# A nanobody against a Ner DNA-binding domain

The target is a Ner winged helix-turn-helix DNA-binding domain-containing protein from Desulfurobacteriaceae.

Target sequence: MIAKTSTRRYFGKNKAKRIKRIILQKYPTLKALAQELEVNPNTLRGVVNGTVFSRRIARLIEERVGEKLFPYTQAGGEK

Starting nanobody: DVQLVESGGGLVQPGGSLRLSCAASESIFRKHFMAWYRQGPGEQRELVAVIFRDGSTDYADSVKGRFTISRDNAKNMVYLLMSNLRPEDTAVYYCNRRSDGPWGQGTQVTVSS

Predicted starting complex, target first:
């Protein structure tokens, strides 16, 4: 018998952990990055964790850290 | 044009207190969070505390209840009040906005019996 539990996610937890690690190499906390971007810290936390979709916030994060991080910010990723 | 100058370190006995100061330029201070980091002998630099633009704070677990970060917006100063100091708090302390530098000279805190 297999219990199936799903949580709505736009990418897996392993990618989310890697994104968070890369951000924290440059910022002391996710809240600090949210303050710099002038976005809601709970929303930014969700974007980083893969539970909230926002191409705009994801691209702002990538711009500040200088790396491609999110699968849906690529050309064609949303088209 | 951006300078962050740390001061206030010194030698103190276990259980003692110190207050560190960080002077920052106005252009950075008003718009951003500020943080204290530390690097002990042979260790990687680690976050100690963050103070946000609105005055809210966040602390590393190892210093919660012992350290207090504060800011004086009129003077563009950030402080770290360290109480009940332990030998493991021995480190060079740095203030900065980001975790990747650039770093100033820092201020040495030595806790030794």
């Amino acid at each position: 018998m297999i219990a199936k539990t799903s949580t709505r996610r736009y990418f897996g937890k392993n990618k989310a952990k890697r994104i968070k690690r890369i951000i924290l190499q440059k910022y002391p906390t996710l809240k600090a990055l949210a303050q710099e971007l002038e976005v809601n810290p709970n929303t930014l936390r969700g974007v980083v964790n893969g539970t909230v979709f926002s191409r705009r916030i994801a691209r702002l994060i990538e711009e500040r850290v200088g790396e491609k991080l999110f699968p849906y910010t690529q050309a064609g990723g949303e088209k | 044009d951006v300078q962050l100058v740390e001061s206030g370190g010194g030698l103190v006995q276990p259980g003692g207190s110190l207050r560190l100061s960080c002077a920052a330029s106005e252009s950075i201070f008003r718009k951003h969070f500020m943080a204290w980091y530390r690097q002990g002998p042979g260790e990687q630099r680690e976050l100690v505390a963050v103070i946000f633009r609105d005055g809210s704070t966040d602390y590393a677990d190892s210093v919660k209840g012992r350290f207090t970060i504060s800011r004086d917006n009129a003077k563009n100063m950030v402080y770290l009040l360290m109480s009940n100091l332990r030998p493991e708090d021995t480190a060079v302390y740095y203030c900065n906005r980001r975790s990747d530098g650039p770093w100033g000279q820092g201020t040495q805190v030595t806790v030794s019996s």

The site runs from a helix (target L24, Q25, K26) through a loop (Y27, P28, T29) into another helix (K31, A32, Q35, E36). Nanobody numbering is sequential, not Kabat or IMGT. All structures and outcomes here are computed predictions, not laboratory measurements.

Mutations are always in the binder. Each variant is built from and compared with the working design, the best so far.

## 1. R98Y

R98Y gives a better predicted binder and becomes the working design. This CDR3 arginine hydrogen-bonds to target Y27 but puts a positive charge beside K26. Tyrosine still lies against both and hydrogen-bonds to target E36 instead. Relief of charge repulsion and the new bond probably outweigh the loss of binder A35's contact with target P28.

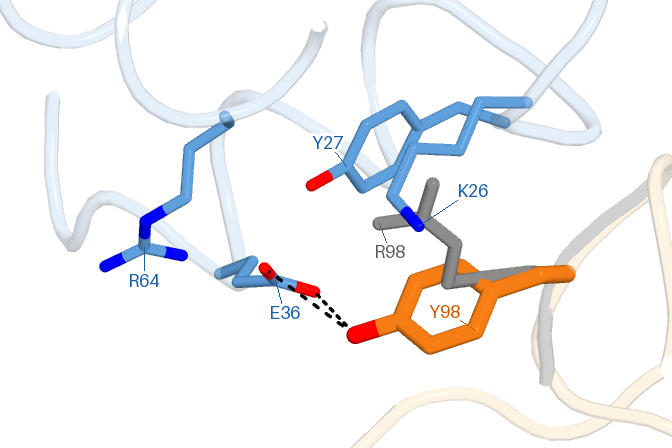
R98Y near target K26, Y27 and E36, with the old side chain gray, the new one orange and target residues blue. Only one of the repeated predictions is pictured each time, with dashes for its possible hydrogen bonds; the text counts only contacts that most of the models share.

## 2. F33W and S99K

Together, F33W and S99K are predicted to be harmful. In CDR1, F33 rests on target Y27, P28, A32 and Q35; the larger tryptophan exchanges Q35 for E36. In CDR3, lysine keeps serine's backbone bond to target K26 but hydrogen-bonds to the backbone of L24 instead of Y27. Either change could be responsible.

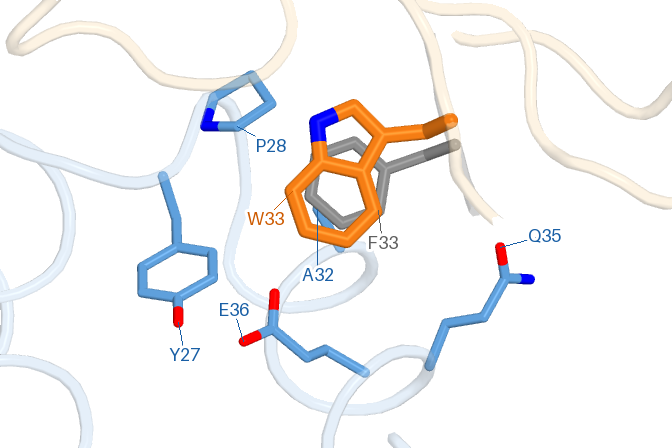
F33W beside target Y27, P28, A32, Q35 and E36.

## 3. F52M and S99G

With F52M and S99G, the nanobody is a poorer predicted binder. Methionine at CDR2 position 52 touches the same target residues as phenylalanine (K31, A32, Q35), though without a flat ring. Glycine keeps the backbone bond to K26 but loses serine's packing and its bond to Y27. Binder A35 regains P28, apparently too little compensation.

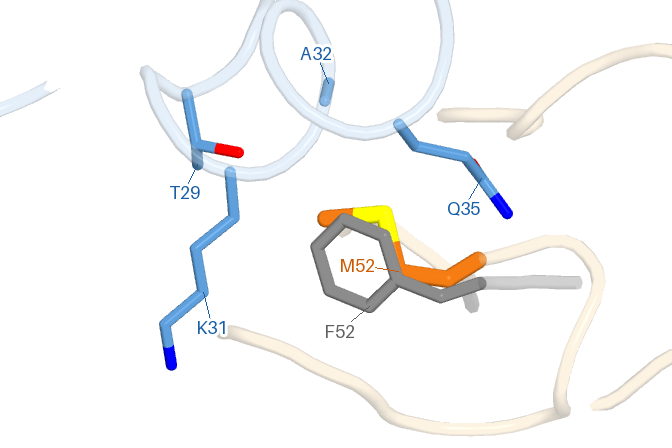
F52M beside target T29, K31, A32 and Q35.

## 4. F33A and F52Y

F33A with F52Y is predicted to be very harmful. The variant cannot be placed reliably on the target, so its contacts are unknown. Alanine removes the ring covering target Y27, P28 and A32, a likelier cause than the added hydroxyl at 52, though the pair cannot separate them.

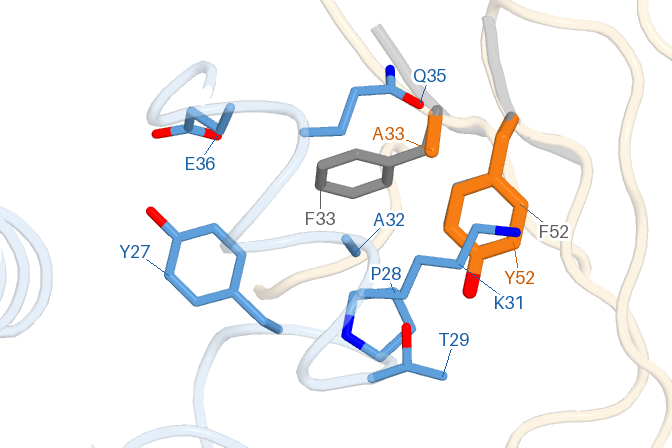
F33A and F52Y laid onto the earlier design's pose, near target Y27, P28, K31 and A32.

## 5. F33M

F33M alone makes a far poorer predicted binder, with no dependable position on the target. Methionine is hydrophobic too, so the patch around target Y27 and P28 seems to need more than greasiness, probably a rigid, flat ring.

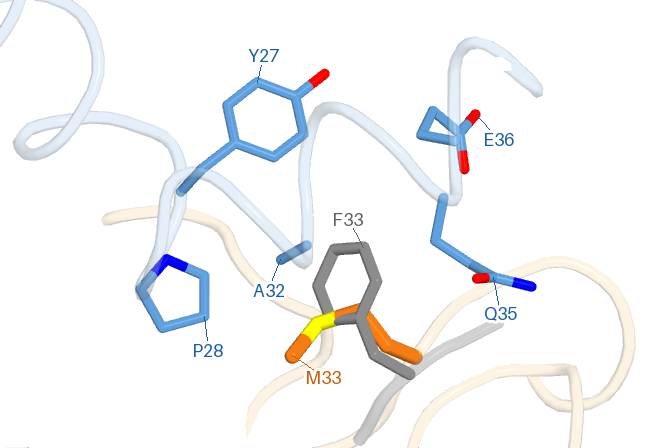
F33M beside target Y27, P28, A32, Q35 and E36.

## 6. F52N and Y98D

The combination of F52N and Y98D is predicted to do great harm, and the binding mode becomes uncertain. Small polar groups replace the rings that cover target K31 and A32 on one side and K26 and Y27 on the other. Aspartate might also repel target E36.

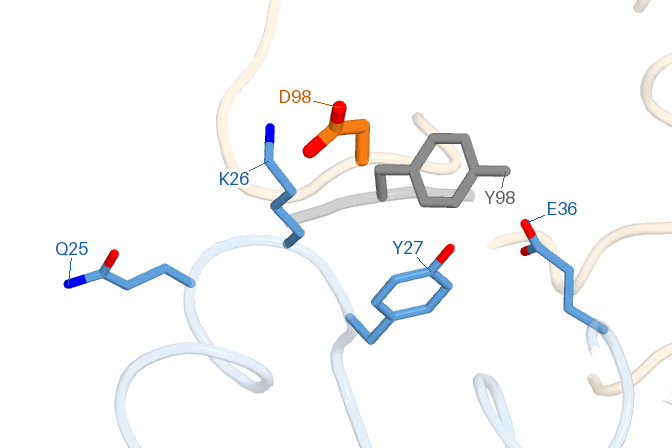
Y98D near target Q25, K26, Y27 and E36.

## 7. F52K and D100S

F52K plus D100S yields a much poorer predicted binder, again without a trustworthy pose. Lysine would put positive charge beside target K31, while serine removes a CDR3 acid that touches K26. Both are plausible electrostatic costs.

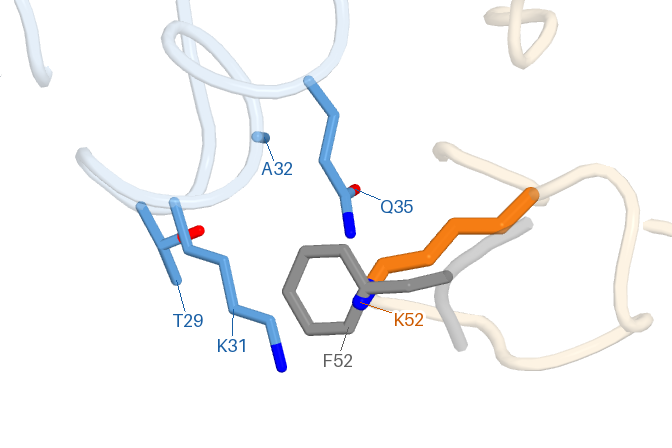
F52K near target T29, K31, A32 and Q35.

## 8. F33P and Y98H

F33P and Y98H are predicted to be severely harmful, leaving the complex ill-defined. Proline removes the aromatic ring at 33 and constrains the backbone. Histidine is shorter than tyrosine and may not reach target E36.

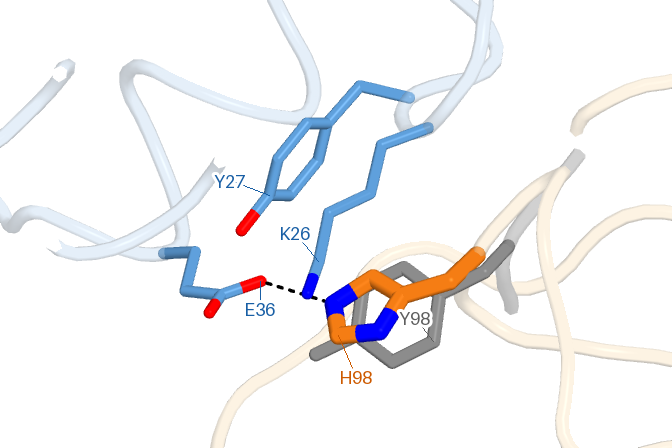
Y98H near target K26, Y27 and E36.

## 9. F33A and Y98A

Combining F33A and Y98A produces a far poorer predicted binder. No reliable arrangement emerges, plausibly because both rings touching target Y27 shrink to methyl groups.

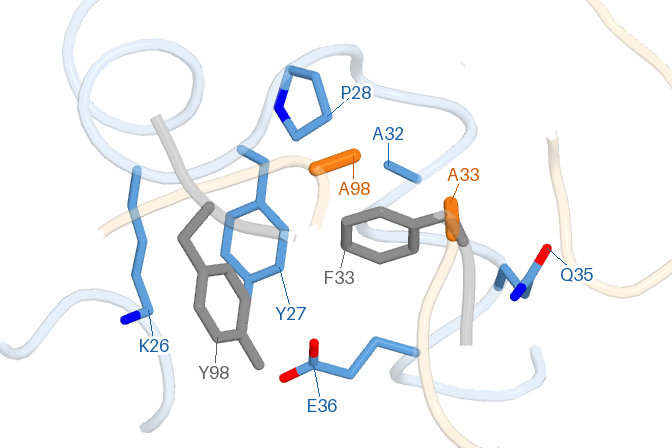
F33A and Y98A laid onto the earlier design's pose, near target K26, Y27, P28 and E36.

## 10. H32S and R53T

H32S with R53T is predicted to be helpful, and both enter the working design. CDR1's H32 only grazes target Q35 and E36, and serine grazes just Q35. At CDR2 position 53, threonine keeps arginine's packing and backbone bond to Q35 and adds a further hydrogen bond to it. A short hydroxyl side chain suits this amide, which may explain the gain, although neither mutation is tested alone.

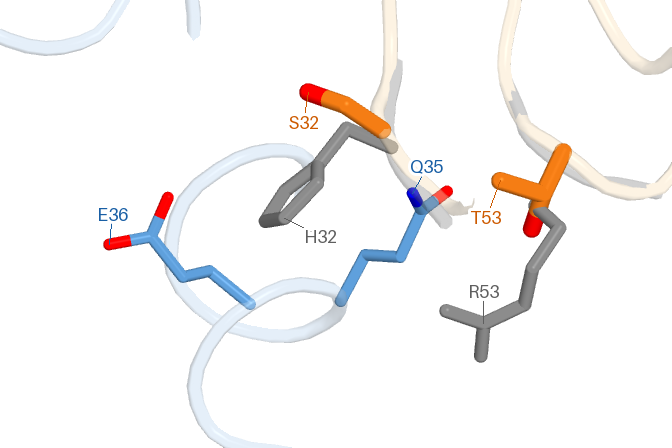
H32S and R53T beside target Q35 and E36.

## 11. F52T and S56Y

A much poorer predicted binder results from F52T and S56Y. Threonine at 52 retains Q35 but loses target K31 and A32. Nearby in CDR2, tyrosine leans on K31 where S56 hydrogen-bonded to it, and the nanobody shifts position. A ring at 56 apparently cannot replace one at 52.

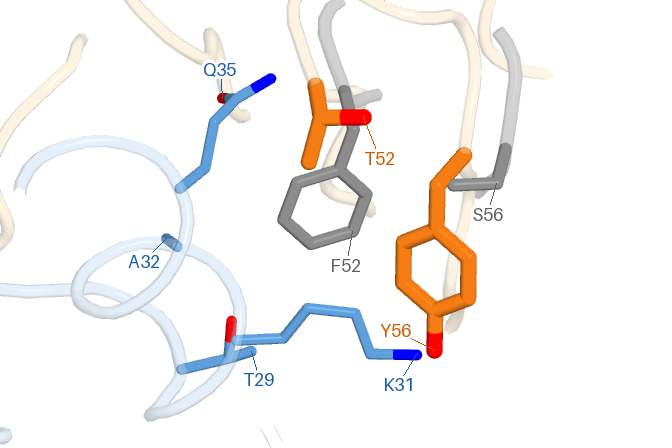
F52T and S56Y near target T29, K31, A32 and Q35.

## 12. Y98N and S99A

Y98N and S99A together are predicted to be very harmful. Asparagine only brushes target K26 and Y27 and loses E36. Alanine keeps the backbone bond to K26 but cannot make serine's bond to Y27, and binder T53 loses its backbone bond to Q35. Binder D100 gains a salt bridge to K26, which does not offset these losses.

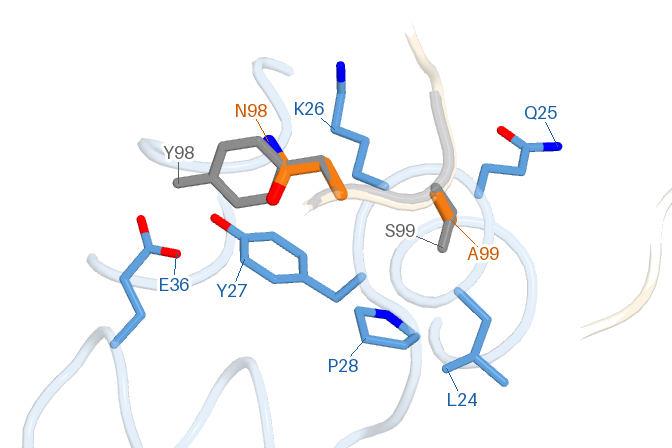
Y98N and S99A near target K26, Y27, P28 and E36.

## 13. F33S and F52M

F33S paired with F52M is a far poorer predicted binder whose placement is unresolved. Methionine at 52 still allowed a defined complex in variant 3, so suspicion falls mainly on serine, too small and polar to cover target Y27 and P28.

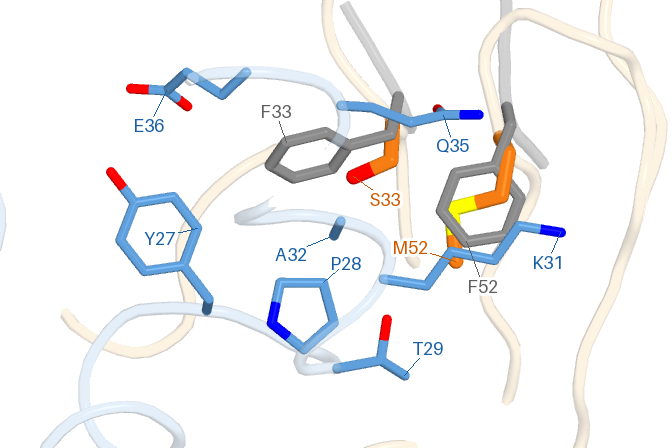
F33S and F52M near target Y27, P28, K31, A32 and Q35.

## 14. F33N and S99Y

Introducing F33N and S99Y is predicted to be highly harmful, and no credible pose remains. Asparagine puts a polar amide on a largely nonpolar patch, while tyrosine may crowd the spot where S99 meets the backbone of target K26 and Y27.

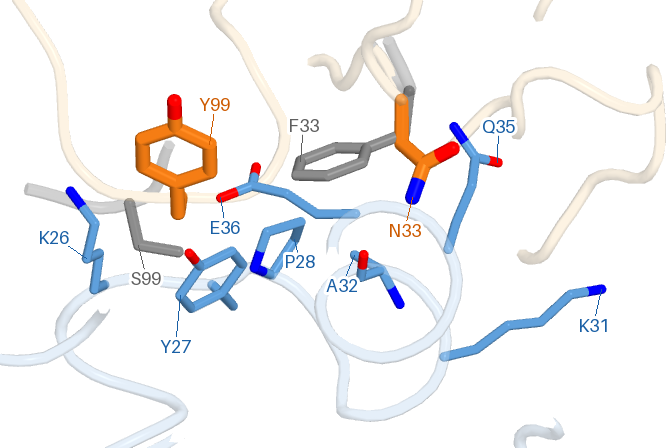
F33N and S99Y laid onto the earlier design's pose, near target K26, Y27, P28 and A32.

## 15. A35S and Y98L

A35S and Y98L make a poorer predicted binder. Like alanine, serine at CDR1 position 35 only skims target P28. Leucine preserves contact with K26 and Y27 but loses E36, which forms a salt bridge with binder R97 instead. Retained hydrophobic bulk may explain why the decline is milder than in variant 12.

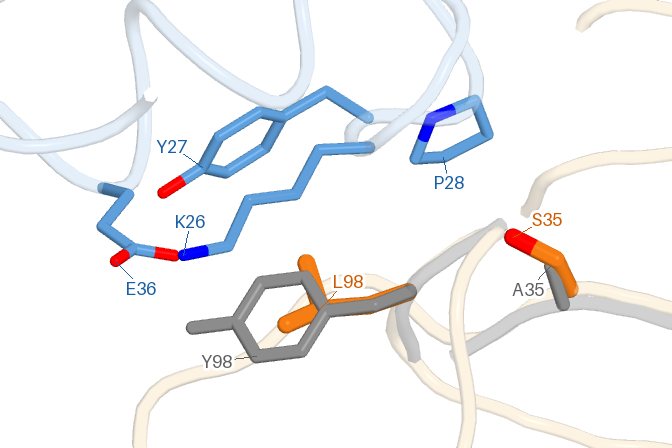
A35S and Y98L near target K26, Y27, P28 and E36.

## 16. F52Y and D100N

F52Y and D100N are predicted to be helpful and are both carried into the working design. Tyrosine keeps the ring against target K31, A32 and Q35 and adds a hydrogen bond to T29. Asparagine touches K26 much as aspartate does. The T29 bond is the likelier source of the gain, though it is not isolated, and the result points further toward F33A as the problem in variant 4.

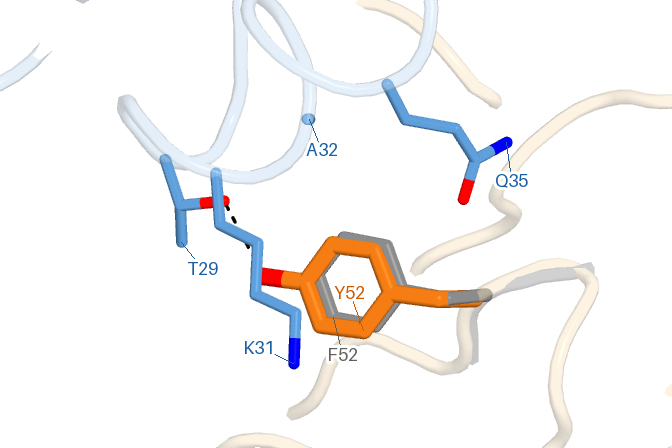
F52Y beside target T29, K31, A32 and Q35.

## 17. Y52N and Y98R

With Y52N and Y98R, the design becomes a far poorer predicted binder. Asparagine keeps only target K31, losing T29, A32 and Q35. Arginine bonds to Y27 and forms a salt bridge with E36, but leaves K26 and approaches the positive target R64. Lost ring contacts and repulsion probably outweigh the salt bridge.

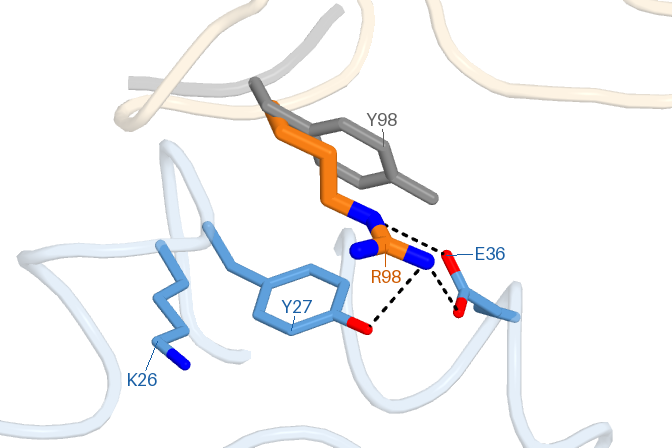
Y98R near target K26, Y27 and E36.

## 18. S32T and F33Y

S32T with F33Y is predicted to be harmless but no improvement, so the working design stays. Threonine, like serine, just reaches target Q35. Tyrosine loses Y27 but keeps P28, A32 and Q35, suggesting that a six-membered aromatic ring is what matters at 33.

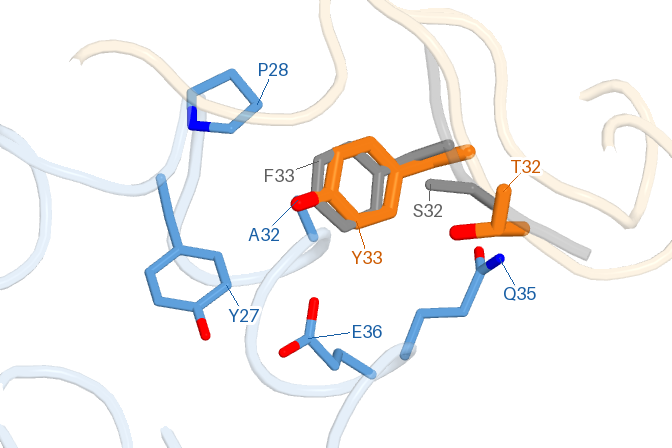
S32T and F33Y near target Y27, P28, A32, Q35 and E36.

## The final design

The best design is variant 16, carrying H32S, F52Y, R53T, R98Y and D100N. It is a far better predicted binder than the start, with a confidently modelled interface.

Final sequence: DVQLVESGGGLVQPGGSLRLSCAASESIFRKSFMAWYRQGPGEQRELVAVIYTDGSTDYADSVKGRFTISRDNAKNMVYLLMSNLRPEDTAVYYCNRYSNGPWGQGTQVTVSS

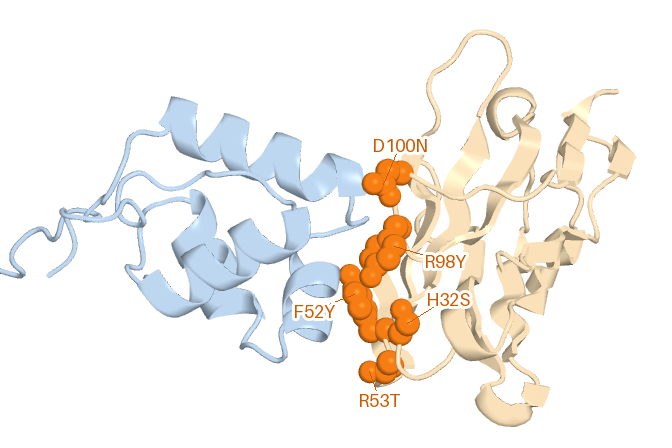
The final complex, with the target pale blue, the binder pale orange and side chains that differ from the start as orange spheres.

## What this target wants

The predictions favor aromatic rings at binder positions 33, 52 and 98. Position 33 suits phenylalanine over target Y27, P28 and A32, with tyrosine tolerated. Tyrosine is favored at 52, covering K31, A32 and Q35 while bonding to T29, and at 98, covering K26 and Y27 while bonding to E36.

Around these rings, the best model uses small hydroxyl side chains: T53 for target Q35, S56 for K31 and S99 for the Y27 backbone. Binder A35, V50 and framework L47 provide nonpolar contact with P28. Position 32 is peripheral, and 100 does not appear to need a charge.

The predictions disfavor non-aromatic replacements for the rings, positive charge near target K26, K31 or R64, and giving up packing for a salt bridge. Most mutations are tested in pairs, so the firmest evidence concerns phenylalanine over methionine at 33 and tyrosine over arginine at 98.